# A nanobody against a helix-turn-helix protein from Coprococcus comes

The surface this nanobody covers takes in parts of two helices, a loop and a short strand, and mixes charged side chains with nonpolar ones. It belongs to the target, a DNA-binding helix-turn-helix protein from Coprococcus comes.

Target sequence: MCIITFYGKQYLSMKILLSKIMYEHNLSIRQVALICGLSPATIQKVMKEGSNPTIRTLAMISKGLKVPITDLFDLEE

Starting binder: EVQLVESGGGVVQPGGSLRLSCVASRIIVSKSIMAWYRQTPGNQRDWLATIWRGGSTMYADSVKGRFTVSRDNAKNTVYLQMNSLRPEDTALYYCRDLKYDYWGQGTLVTVSS

The predicted pose of the binder on its target:
């Protein structure tokens, strides 16, 4: 038995929390885009499952919404 | 098992004040996104306030300026200070760990003369 084995999930899985934050705080895509100075398309892209936004994009969202940047994502093991 | 226990509800006159407490076990409130909601019969729970892990706060328009969320990390407790209460604030009040969806059982606030 010579199998290339993966030693568990050593890759960090990043979960972006923007969609949940918007739903729970009654914020629309248009409102977030306007407040953060980003396009609605950019907000939609960040909201998608499995998105990988840049630190700059997360920082702009953090500043606009006044949400700590560390509360915009979670690292899953 | 995570538990959230609300207390401090009661009957208060319009214009009065009340402070609700939410004591958490098996989670650390300073490392959690904690929120307050309320529910009237026949309606969904309405979001009121959030305290983020870094301590900043966010409020629904309906309560902004009247309600203040805070926490005491040493007591692992989240508070909701409610001022200038109105009859429409009568509801069952819940605290919640927003990320993991843990909910308390609620504490009843009644605002009537």
């Amino acid at each position: 038995m010579c199998i290339i084995t993966f030693y568990g999930k050593q890759y960090l899985s990043m979960k972006i929390l923007l969609s949940k934050i918007m739903y729970e705080h009654n914020l629309s895509i248009r409102q977030v885009a306007l407040i953060c100075g980003l396009s609605p398309a950019t907000i939609q892209k960040v909201m998608k499952e499995g998105s990988n936004p840049t630190i700059r994009t997360l920082a702009m969202i953090s500043k606009g919404l006044k949400v700590p940047i560390t509360d915009l994502f979670d690292l899953e093991e | 098992e995570v538990q959230l226990v609300e207390s401090g509800g009661g009957v208060v006159q319009p214009g009065g004040s009340l402070r609700l407490s939410c004591v958490a076990s098996r989670i650390i409130v300073s490392k959690s996104i904690m929120a307050w909601y309320r529910q009237t019969p026949g309606n969904q729970r309405d979001w009121l306030a959030t305290i983020w892990r870094g301590g900043s706060t966010m409020y629904a328009d309906s309560v902004k300026g009247r309600f203040t969320v805070s926490r005491d990390n040493a007591k692992n407790t989240v508070y909701l200070q409610m001022n200038s209460l109105r009859p429409e604030d009568t509801a069952l009040y819940y605290c919640r760990d927003l990320k993991y969806d843990y909910w308390g059982q609620g504490t009843l606030v009644t605002v009537s003369s």

All structures and binding effects here are computed, not measured. Residues are numbered sequentially along each chain, without an antibody numbering scheme. Each design is made from and compared with the incumbent, the best binder so far.

## p.Lys99Arg + p.Tyr100Ser

In the binder's CDR3, Lys99 packs against target Asp74 and forms a salt bridge with it, while Tyr100 only grazes that residue.

Q: Does p.Lys99Arg + p.Tyr100Ser bind more tightly or more loosely than the starting binder?

A: More tightly, by prediction, and it becomes the incumbent. Arg99 keeps the salt bridge without the packing, and Ser100 grazes target Lys20. Binder Arg53 gains a hydrogen bond to the backbone of target Phe73, and binder Leu98 now packs on target Lys20 and Ile21, although binder Met58 leaves target His25. The interface may have settled more snugly, but neither substitution can take the credit alone.

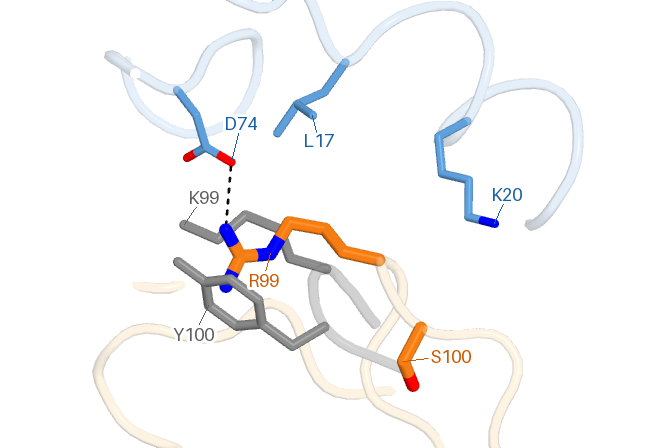
Close-up of p.Lys99Arg + p.Tyr100Ser, with old side chains gray, new ones orange, and target Leu17, Lys20 and Asp74 blue. Throughout, dashed lines are the polar contacts of just the one model drawn; the text follows the consensus of the predictions, so the two can differ.

## p.Met58Ser + p.Arg99Lys + p.Ser100Tyr

Binder Met58, in CDR2, now rests against target Lys66. Binder Arg99 pairs with target Asp74, and Ser100 brushes target Lys20.

Q: Is p.Met58Ser + p.Arg99Lys + p.Ser100Tyr worth making?

A: Probably not; binding is predicted to fall sharply. Lys99 still pairs with target Asp74, but Ser58 and Tyr100 make no lasting contact. Undoing the earlier pair and losing methionine's packing may both contribute.

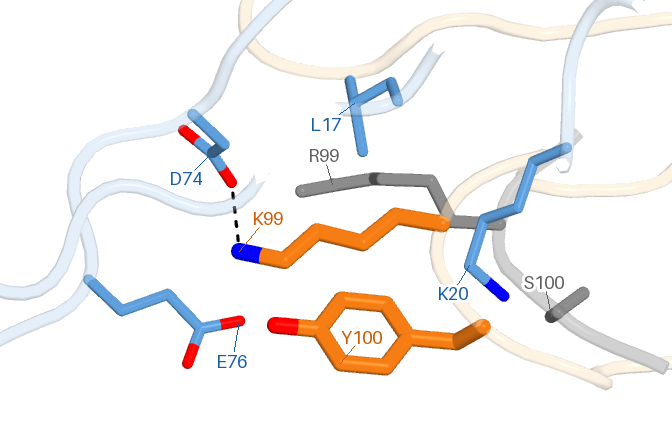
The p.Arg99Lys and p.Ser100Tyr substitutions beside target Leu17, Lys20, Asp74 and Glu76.

## p.Arg53Lys + p.Leu98Glu

Binder Arg53, in CDR2, forms salt bridges with target Asp71 and Asp74 and hydrogen bonds to the backbone of Thr70 and Phe73. It also packs on Asp71 and bonds to it through its own backbone. In CDR3, binder Leu98 lies against target Lys20, Ile21 and Glu24.

Q: Is p.Arg53Lys + p.Leu98Glu affinity-enhancing, affinity-reducing or neutral?

A: Strongly affinity-reducing in the prediction, with no reliable pose to inspect. Lysine keeps the charge but offers fewer hydrogen-bonding directions than arginine, and Glu98 would put a negative charge near target Glu24. Either could be responsible.

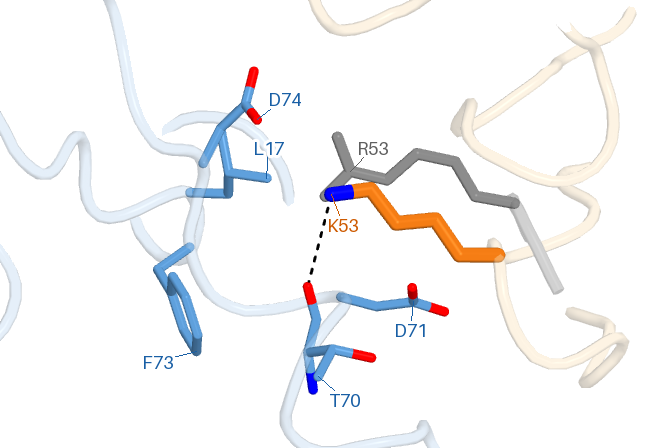
The p.Arg53Lys site with target Thr70, Asp71, Phe73 and Asp74.

## p.Ile28Asp + p.Ser32Lys + p.Arg99Ile

Binder Ile28 and Ser32, in CDR1, have no steady hold on the target. Binder Arg99 makes its salt bridge with target Asp74.

Q: Could p.Ile28Asp + p.Ser32Lys + p.Arg99Ile boost affinity?

A: Yes, a gain is predicted, and this design is the new incumbent. Ile99 gives up the salt bridge and packs on target Leu17 and Lys20, while binder Leu98 lets go of target Lys20 and Ile21. Covering leucine and the hydrocarbon stem of lysine may be worth more than the ion pair. Asp28 and Lys32 make no steady contact, but indirect effects from them cannot be excluded.

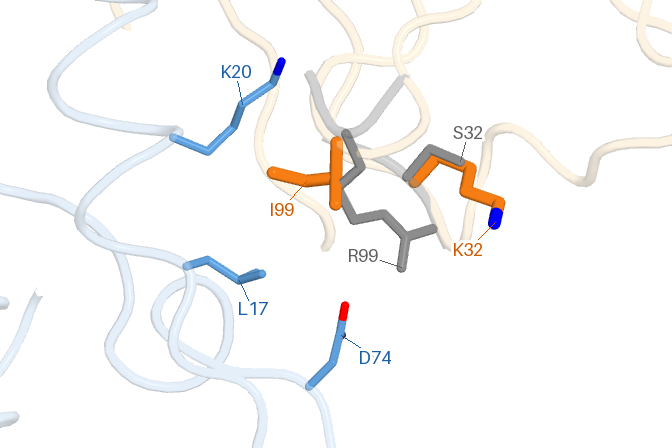
The p.Arg99Ile and p.Ser32Lys substitutions with target Leu17, Lys20 and Asp74.

## p.Ile33Ala + p.Trp52Phe + p.Thr57Ala

Binder Ile33, in CDR1, packs on target Asp71. In CDR2, Trp52 spans target Ile21, His25, Val67, Pro68 and Asp71, while Thr57 has no regular partner.

Q: Weaker or stronger: the binder with p.Ile33Ala + p.Trp52Phe + p.Thr57Ala?

A: Weaker, as modelled, so the incumbent stays. Phe52 no longer reaches target Ile21 or His25, Ala33 only skims Asp71, and Ala57 makes no steady contact. Binder Arg53 also loses both salt bridges and its bond to target Thr70. The bulkier side chains probably both fill the interface and help position that arginine.

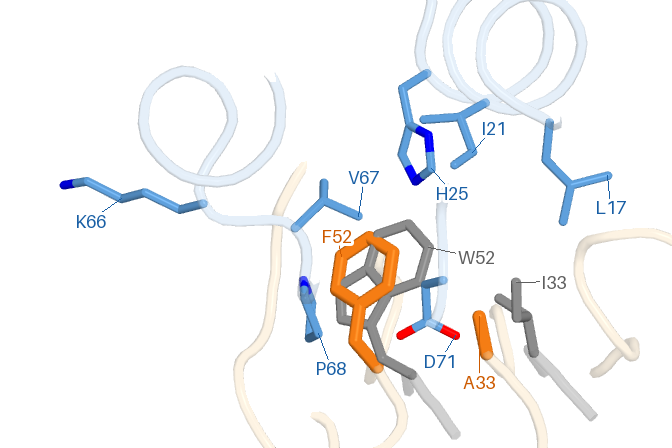
The p.Trp52Phe and p.Ile33Ala substitutions with target Ile21, His25, Val67, Pro68 and Asp71.

## p.Arg53Tyr

Binder Arg53 ties together target Thr70, Asp71, Phe73 and Asp74.

Q: Does p.Arg53Tyr sacrifice binding strength?

A: Yes, a great deal by prediction, and the binder cannot be placed with confidence. This single substitution isolates the position. A neutral ring cannot form salt bridges with the two aspartates, which likely explains much of the loss.

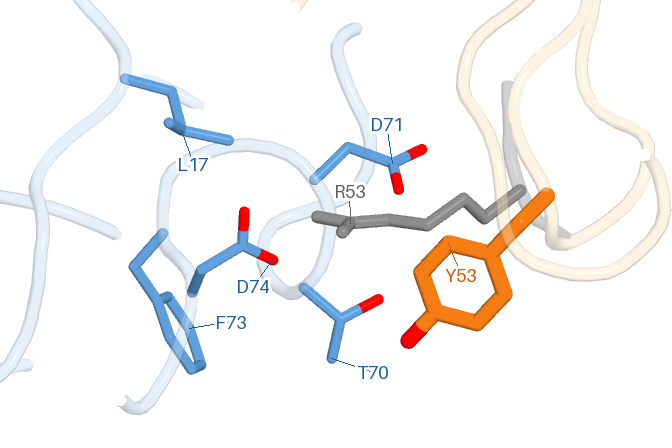
The p.Arg53Tyr variant laid onto the incumbent's pose, near target Thr70, Asp71, Phe73 and Asp74.

## p.Ile33Leu + p.Thr50Lys + p.Leu98Phe

Binder Ile33 rests on target Asp71, and Leu98 on target Glu24. Binder Thr50, in CDR2, hydrogen bonds to target His25.

Q: Would p.Ile33Leu + p.Thr50Lys + p.Leu98Phe tighten or loosen binding?

A: It is predicted to loosen it greatly, and the pose is uncertain. A long, charged lysine seems a poor stand-in for threonine's short hydrogen bond, and phenylalanine may crowd the target helix. The three effects cannot be separated.

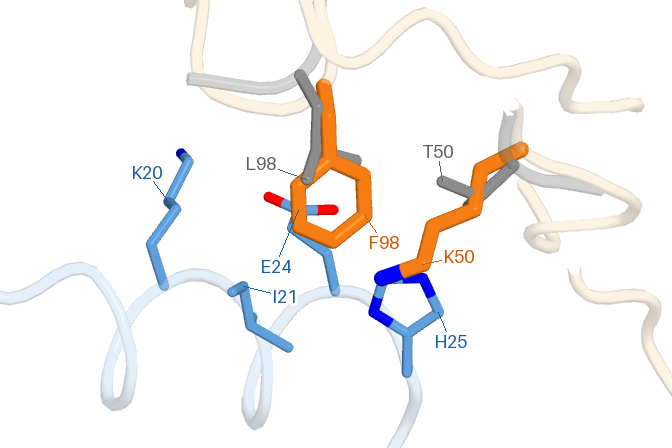
The p.Leu98Phe and p.Thr50Lys substitutions laid onto the incumbent's pose, by target Lys20, Ile21, Glu24 and His25.

## p.Ser56Lys + p.Arg96Met + p.Asp101Thr

Binder Ser56, in CDR2, brushes target Pro68. In CDR3, Arg96 forms a salt bridge with target Glu24 but sits near the like charge of Lys20, which binder Asp101 touches lightly.

Q: Is p.Ser56Lys + p.Arg96Met + p.Asp101Thr worth a try?

A: Probably not; a steep fall in binding is predicted, without a dependable pose. Methionine would relieve the repulsion from target Lys20 but forfeit the bridge to Glu24, and threonine removes a charge that complements Lys20. Those losses plausibly outweigh the relief, though Lys56 may also matter.

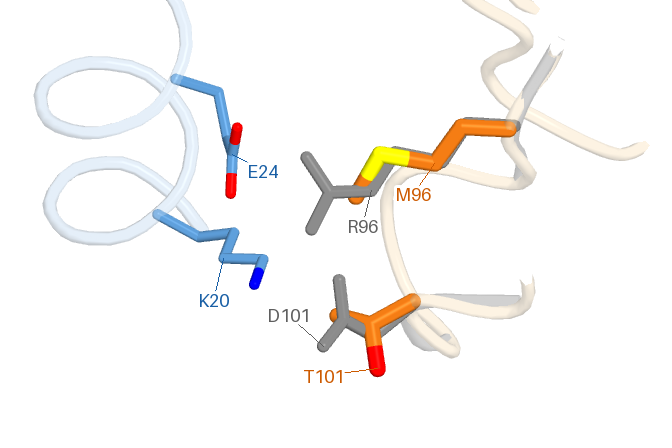
The p.Arg96Met and p.Asp101Thr substitutions laid onto the incumbent's pose, by target Lys20 and Glu24.

## p.Leu98Tyr

Binder Leu98 packs against Glu24 on the target helix.

Q: Does p.Leu98Tyr enhance affinity, reduce it or leave it alone?

A: It greatly reduces predicted affinity. Tyr98 itself touches more, packing on target Lys20, Ile21 and Glu24 and making a backbone hydrogen bond to Lys20. Binder Tyr37 gains packing on target Glu24, and binder Ile99 trades target Lys20 for Asp74. However, binder Thr50 and Trp52 both lose target His25. The larger ring appears to shift the interface, gaining local contacts at the expense of more valuable ones.

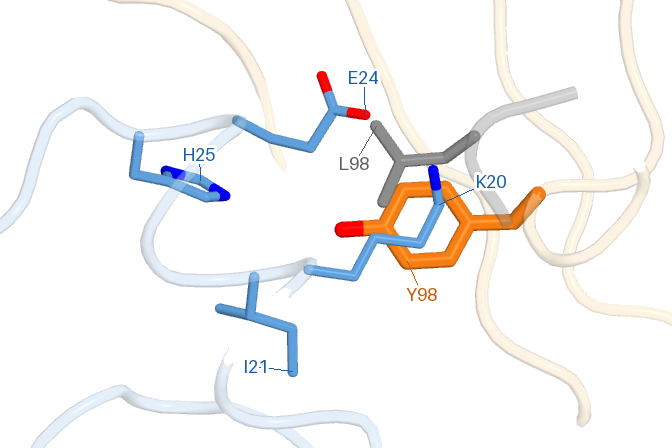
The p.Leu98Tyr site with target Lys20, Ile21, Glu24 and His25.

## p.Thr50Ile

Binder Thr50 makes a hydrogen bond with target His25.

Q: Could p.Thr50Ile raise affinity?

A: No, binding is expected to drop steeply, and no trustworthy pose emerges. Isoleucine is branched like threonine but larger, and lacks the hydroxyl. Together with the earlier lysine design, this suggests that the site needs a small hydrogen-bonding side chain.

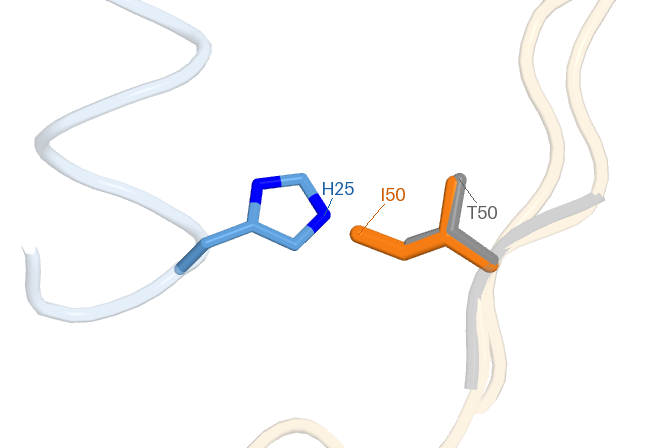
The p.Thr50Ile variant laid onto the incumbent's pose, next to target His25.

## p.Arg53Asn + p.Arg96Tyr

Binder Arg53 pairs with target Asp71 and Asp74, and binder Arg96 with target Glu24.

Q: Weaker or stronger with p.Arg53Asn + p.Arg96Tyr?

A: Much weaker, by prediction, with the binder's placement in doubt. Both replacements can form hydrogen bonds, but neither is charged, so the acidic residues at both sites would probably lose their partners.

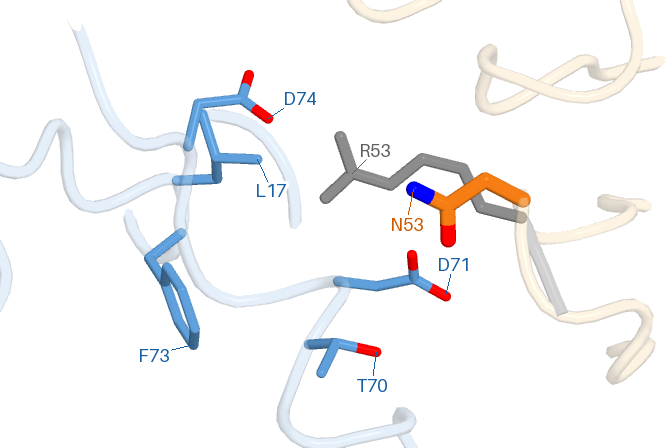
The p.Arg53Asn substitution laid onto the incumbent's pose, near target Thr70, Asp71, Phe73 and Asp74.

## p.Thr50Ile + p.Arg96Pro

Binder Thr50 bonds to target His25, and binder Arg96 bridges to the adjacent target Glu24.

Q: Does p.Thr50Ile + p.Arg96Pro cost binding strength?

A: Yes, the predicted cost is large, and the pose is unresolved. Proline cannot make the salt bridge and may distort the base of CDR3. Since p.Thr50Ile is damaging alone, this design says little about position 96.

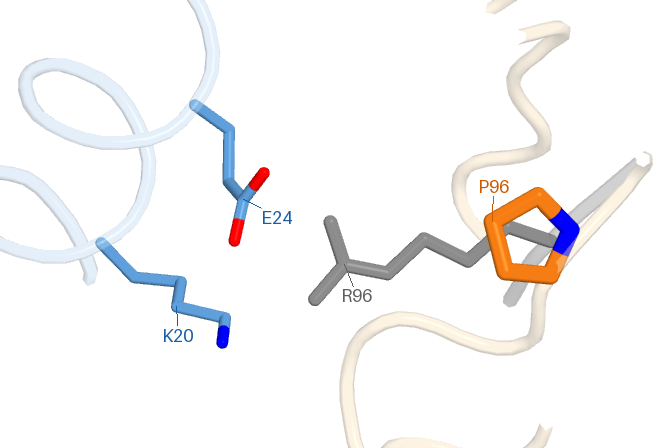
The p.Arg96Pro substitution laid onto the incumbent's pose, by target Lys20 and Glu24.

## p.Arg53Lys + p.Leu98Tyr

Binder Arg53 holds target Asp71, Asp74 and the nearby backbone, while binder Leu98 leans on target Glu24.

Q: Does p.Arg53Lys + p.Leu98Tyr bind more tightly or more loosely than the incumbent?

A: Far more loosely, in the prediction. Tyr98 alone was already costly but still gave a definite pose, whereas this pair does not. That hints that charge alone is insufficient at position 53.

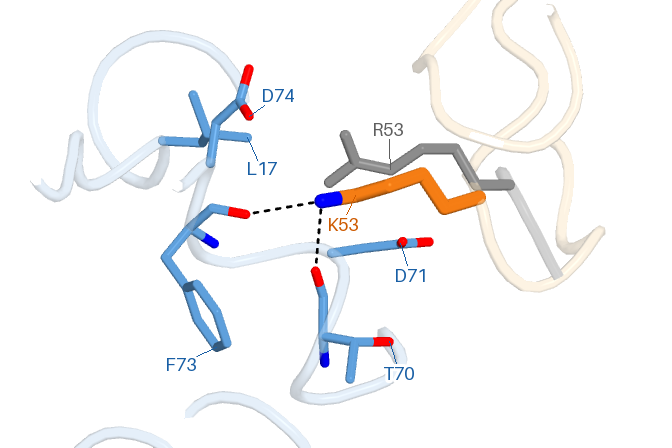
Close-up of p.Arg53Lys with target Thr70, Asp71, Phe73 and Asp74.

## p.Gly54Ala

Binder Gly54, in CDR2, makes only glancing contact with target Asp71.

Q: Is p.Gly54Ala worth it?

A: Probably, yes. A gain in binding is predicted, and this design takes over as the incumbent. The added methyl group packs on target Pro68. It likely fills a small gap against the nonpolar ring, and may also steady the loop carrying binder Trp52 and Arg53.

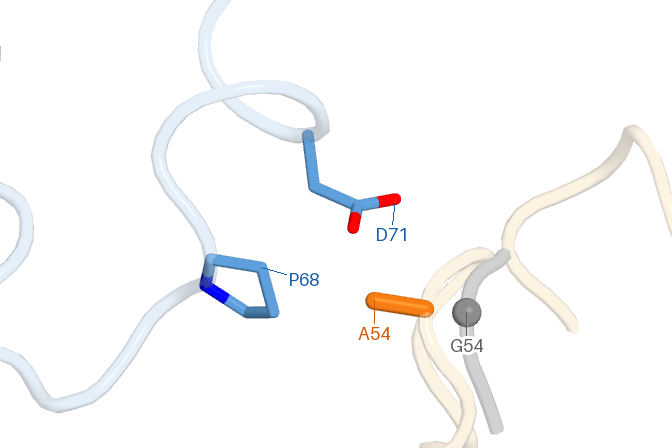
The p.Gly54Ala site with target Pro68 and Asp71.

## p.Arg53Lys + p.Leu98Tyr with Ala54

In the new incumbent, binder Arg53 retains its network around target Asp71 and Asp74, and binder Leu98 packs on target His25 as well as Glu24.

Q: Is p.Arg53Lys + p.Leu98Tyr enhancing, reducing or neutral in this setting?

A: Strongly affinity-reducing, as computed, and again without a credible pose. The packing from Ala54 apparently cannot offset a bulky ring at 98 combined with the loss of arginine.

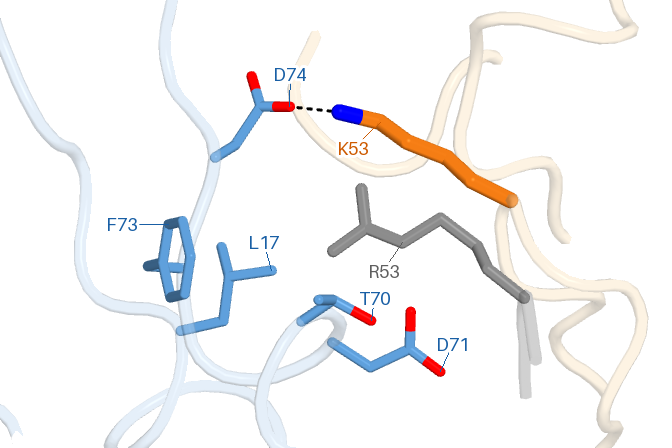
A view of p.Arg53Lys among target Thr70, Asp71, Phe73 and Asp74.

## p.Ser56Asp + p.Leu98Tyr + p.Asp101Leu

Binder Ser56 skims target Pro68, and Leu98 packs on target Glu24 and His25. Binder Asp101 now forms a salt bridge with target Lys20.

Q: Could p.Ser56Asp + p.Leu98Tyr + p.Asp101Leu improve binding?

A: No, predicted binding falls a long way, and the pose is unreliable. Leu101 cannot form the salt bridge, and Asp56 would bring a charge near the nonpolar proline, but Tyr98 alone could account for the decline.

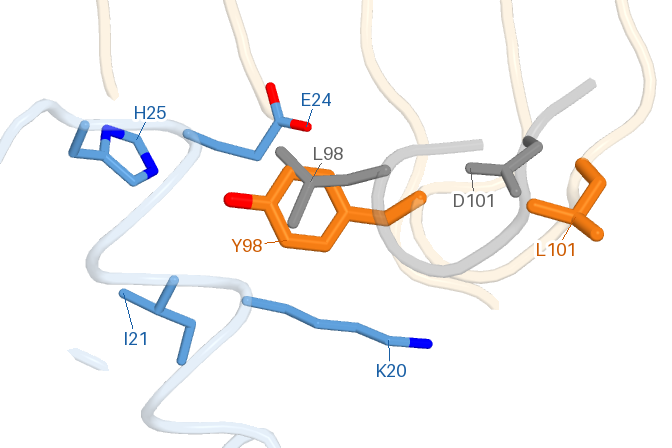
The p.Leu98Tyr and p.Asp101Leu substitutions with target Lys20, Ile21, Glu24 and His25.

## What this target wants from a binder

The best design carries p.Ile28Asp + p.Ser32Lys + p.Gly54Ala + p.Lys99Ile + p.Tyr100Ser relative to the start. It is predicted to bind far better than the starting binder, with a confidently modelled interface.

Final binder: EVQLVESGGGVVQPGGSLRLSCVASRIDVSKKIMAWYRQTPGNQRDWLATIWRAGSTMYADSVKGRFTVSRDNAKNTVYLQMNSLRPEDTALYYCRDLISDYWGQGTLVTVSS

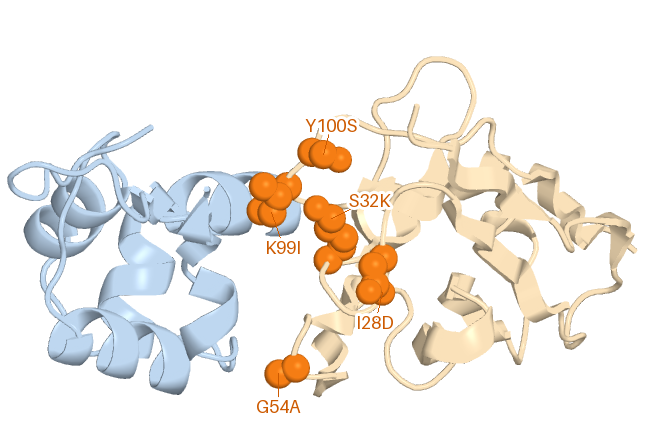
The whole final complex, with the target pale blue, the binder pale orange, and side chains that differ from the start as orange spheres.

The predictions favor arginine at binder position 53, where it reaches target Asp71, Asp74 and the neighboring backbone. Around it they favor nonpolar packing: Ile33 on target Asp71, a broad Trp52 between the target's helix and loop, and a small Ala54 on target Pro68.

Along the target helix, they favor the hydroxyl of binder Thr50 for His25, with framework Trp47 packing alongside and framework Tyr37 hydrogen bonding to Glu24. In CDR3, they favor a moderately sized Leu98 and a hydrophobic Ile99 over target Leu17 and Lys20. Binder Arg96 and Asp101 complement the charges of target Glu24 and Lys20, although neither they nor Ile33, Trp52 or Ile99 were tested singly, and the two framework residues were never varied.

The predictions argue against replacing Arg53, removing the hydroxyl at 50, shrinking positions 33 and 52 together, or putting an aromatic ring at 98. Extra packing appears to help only when it leaves the hold on target His25 and the two aspartates intact.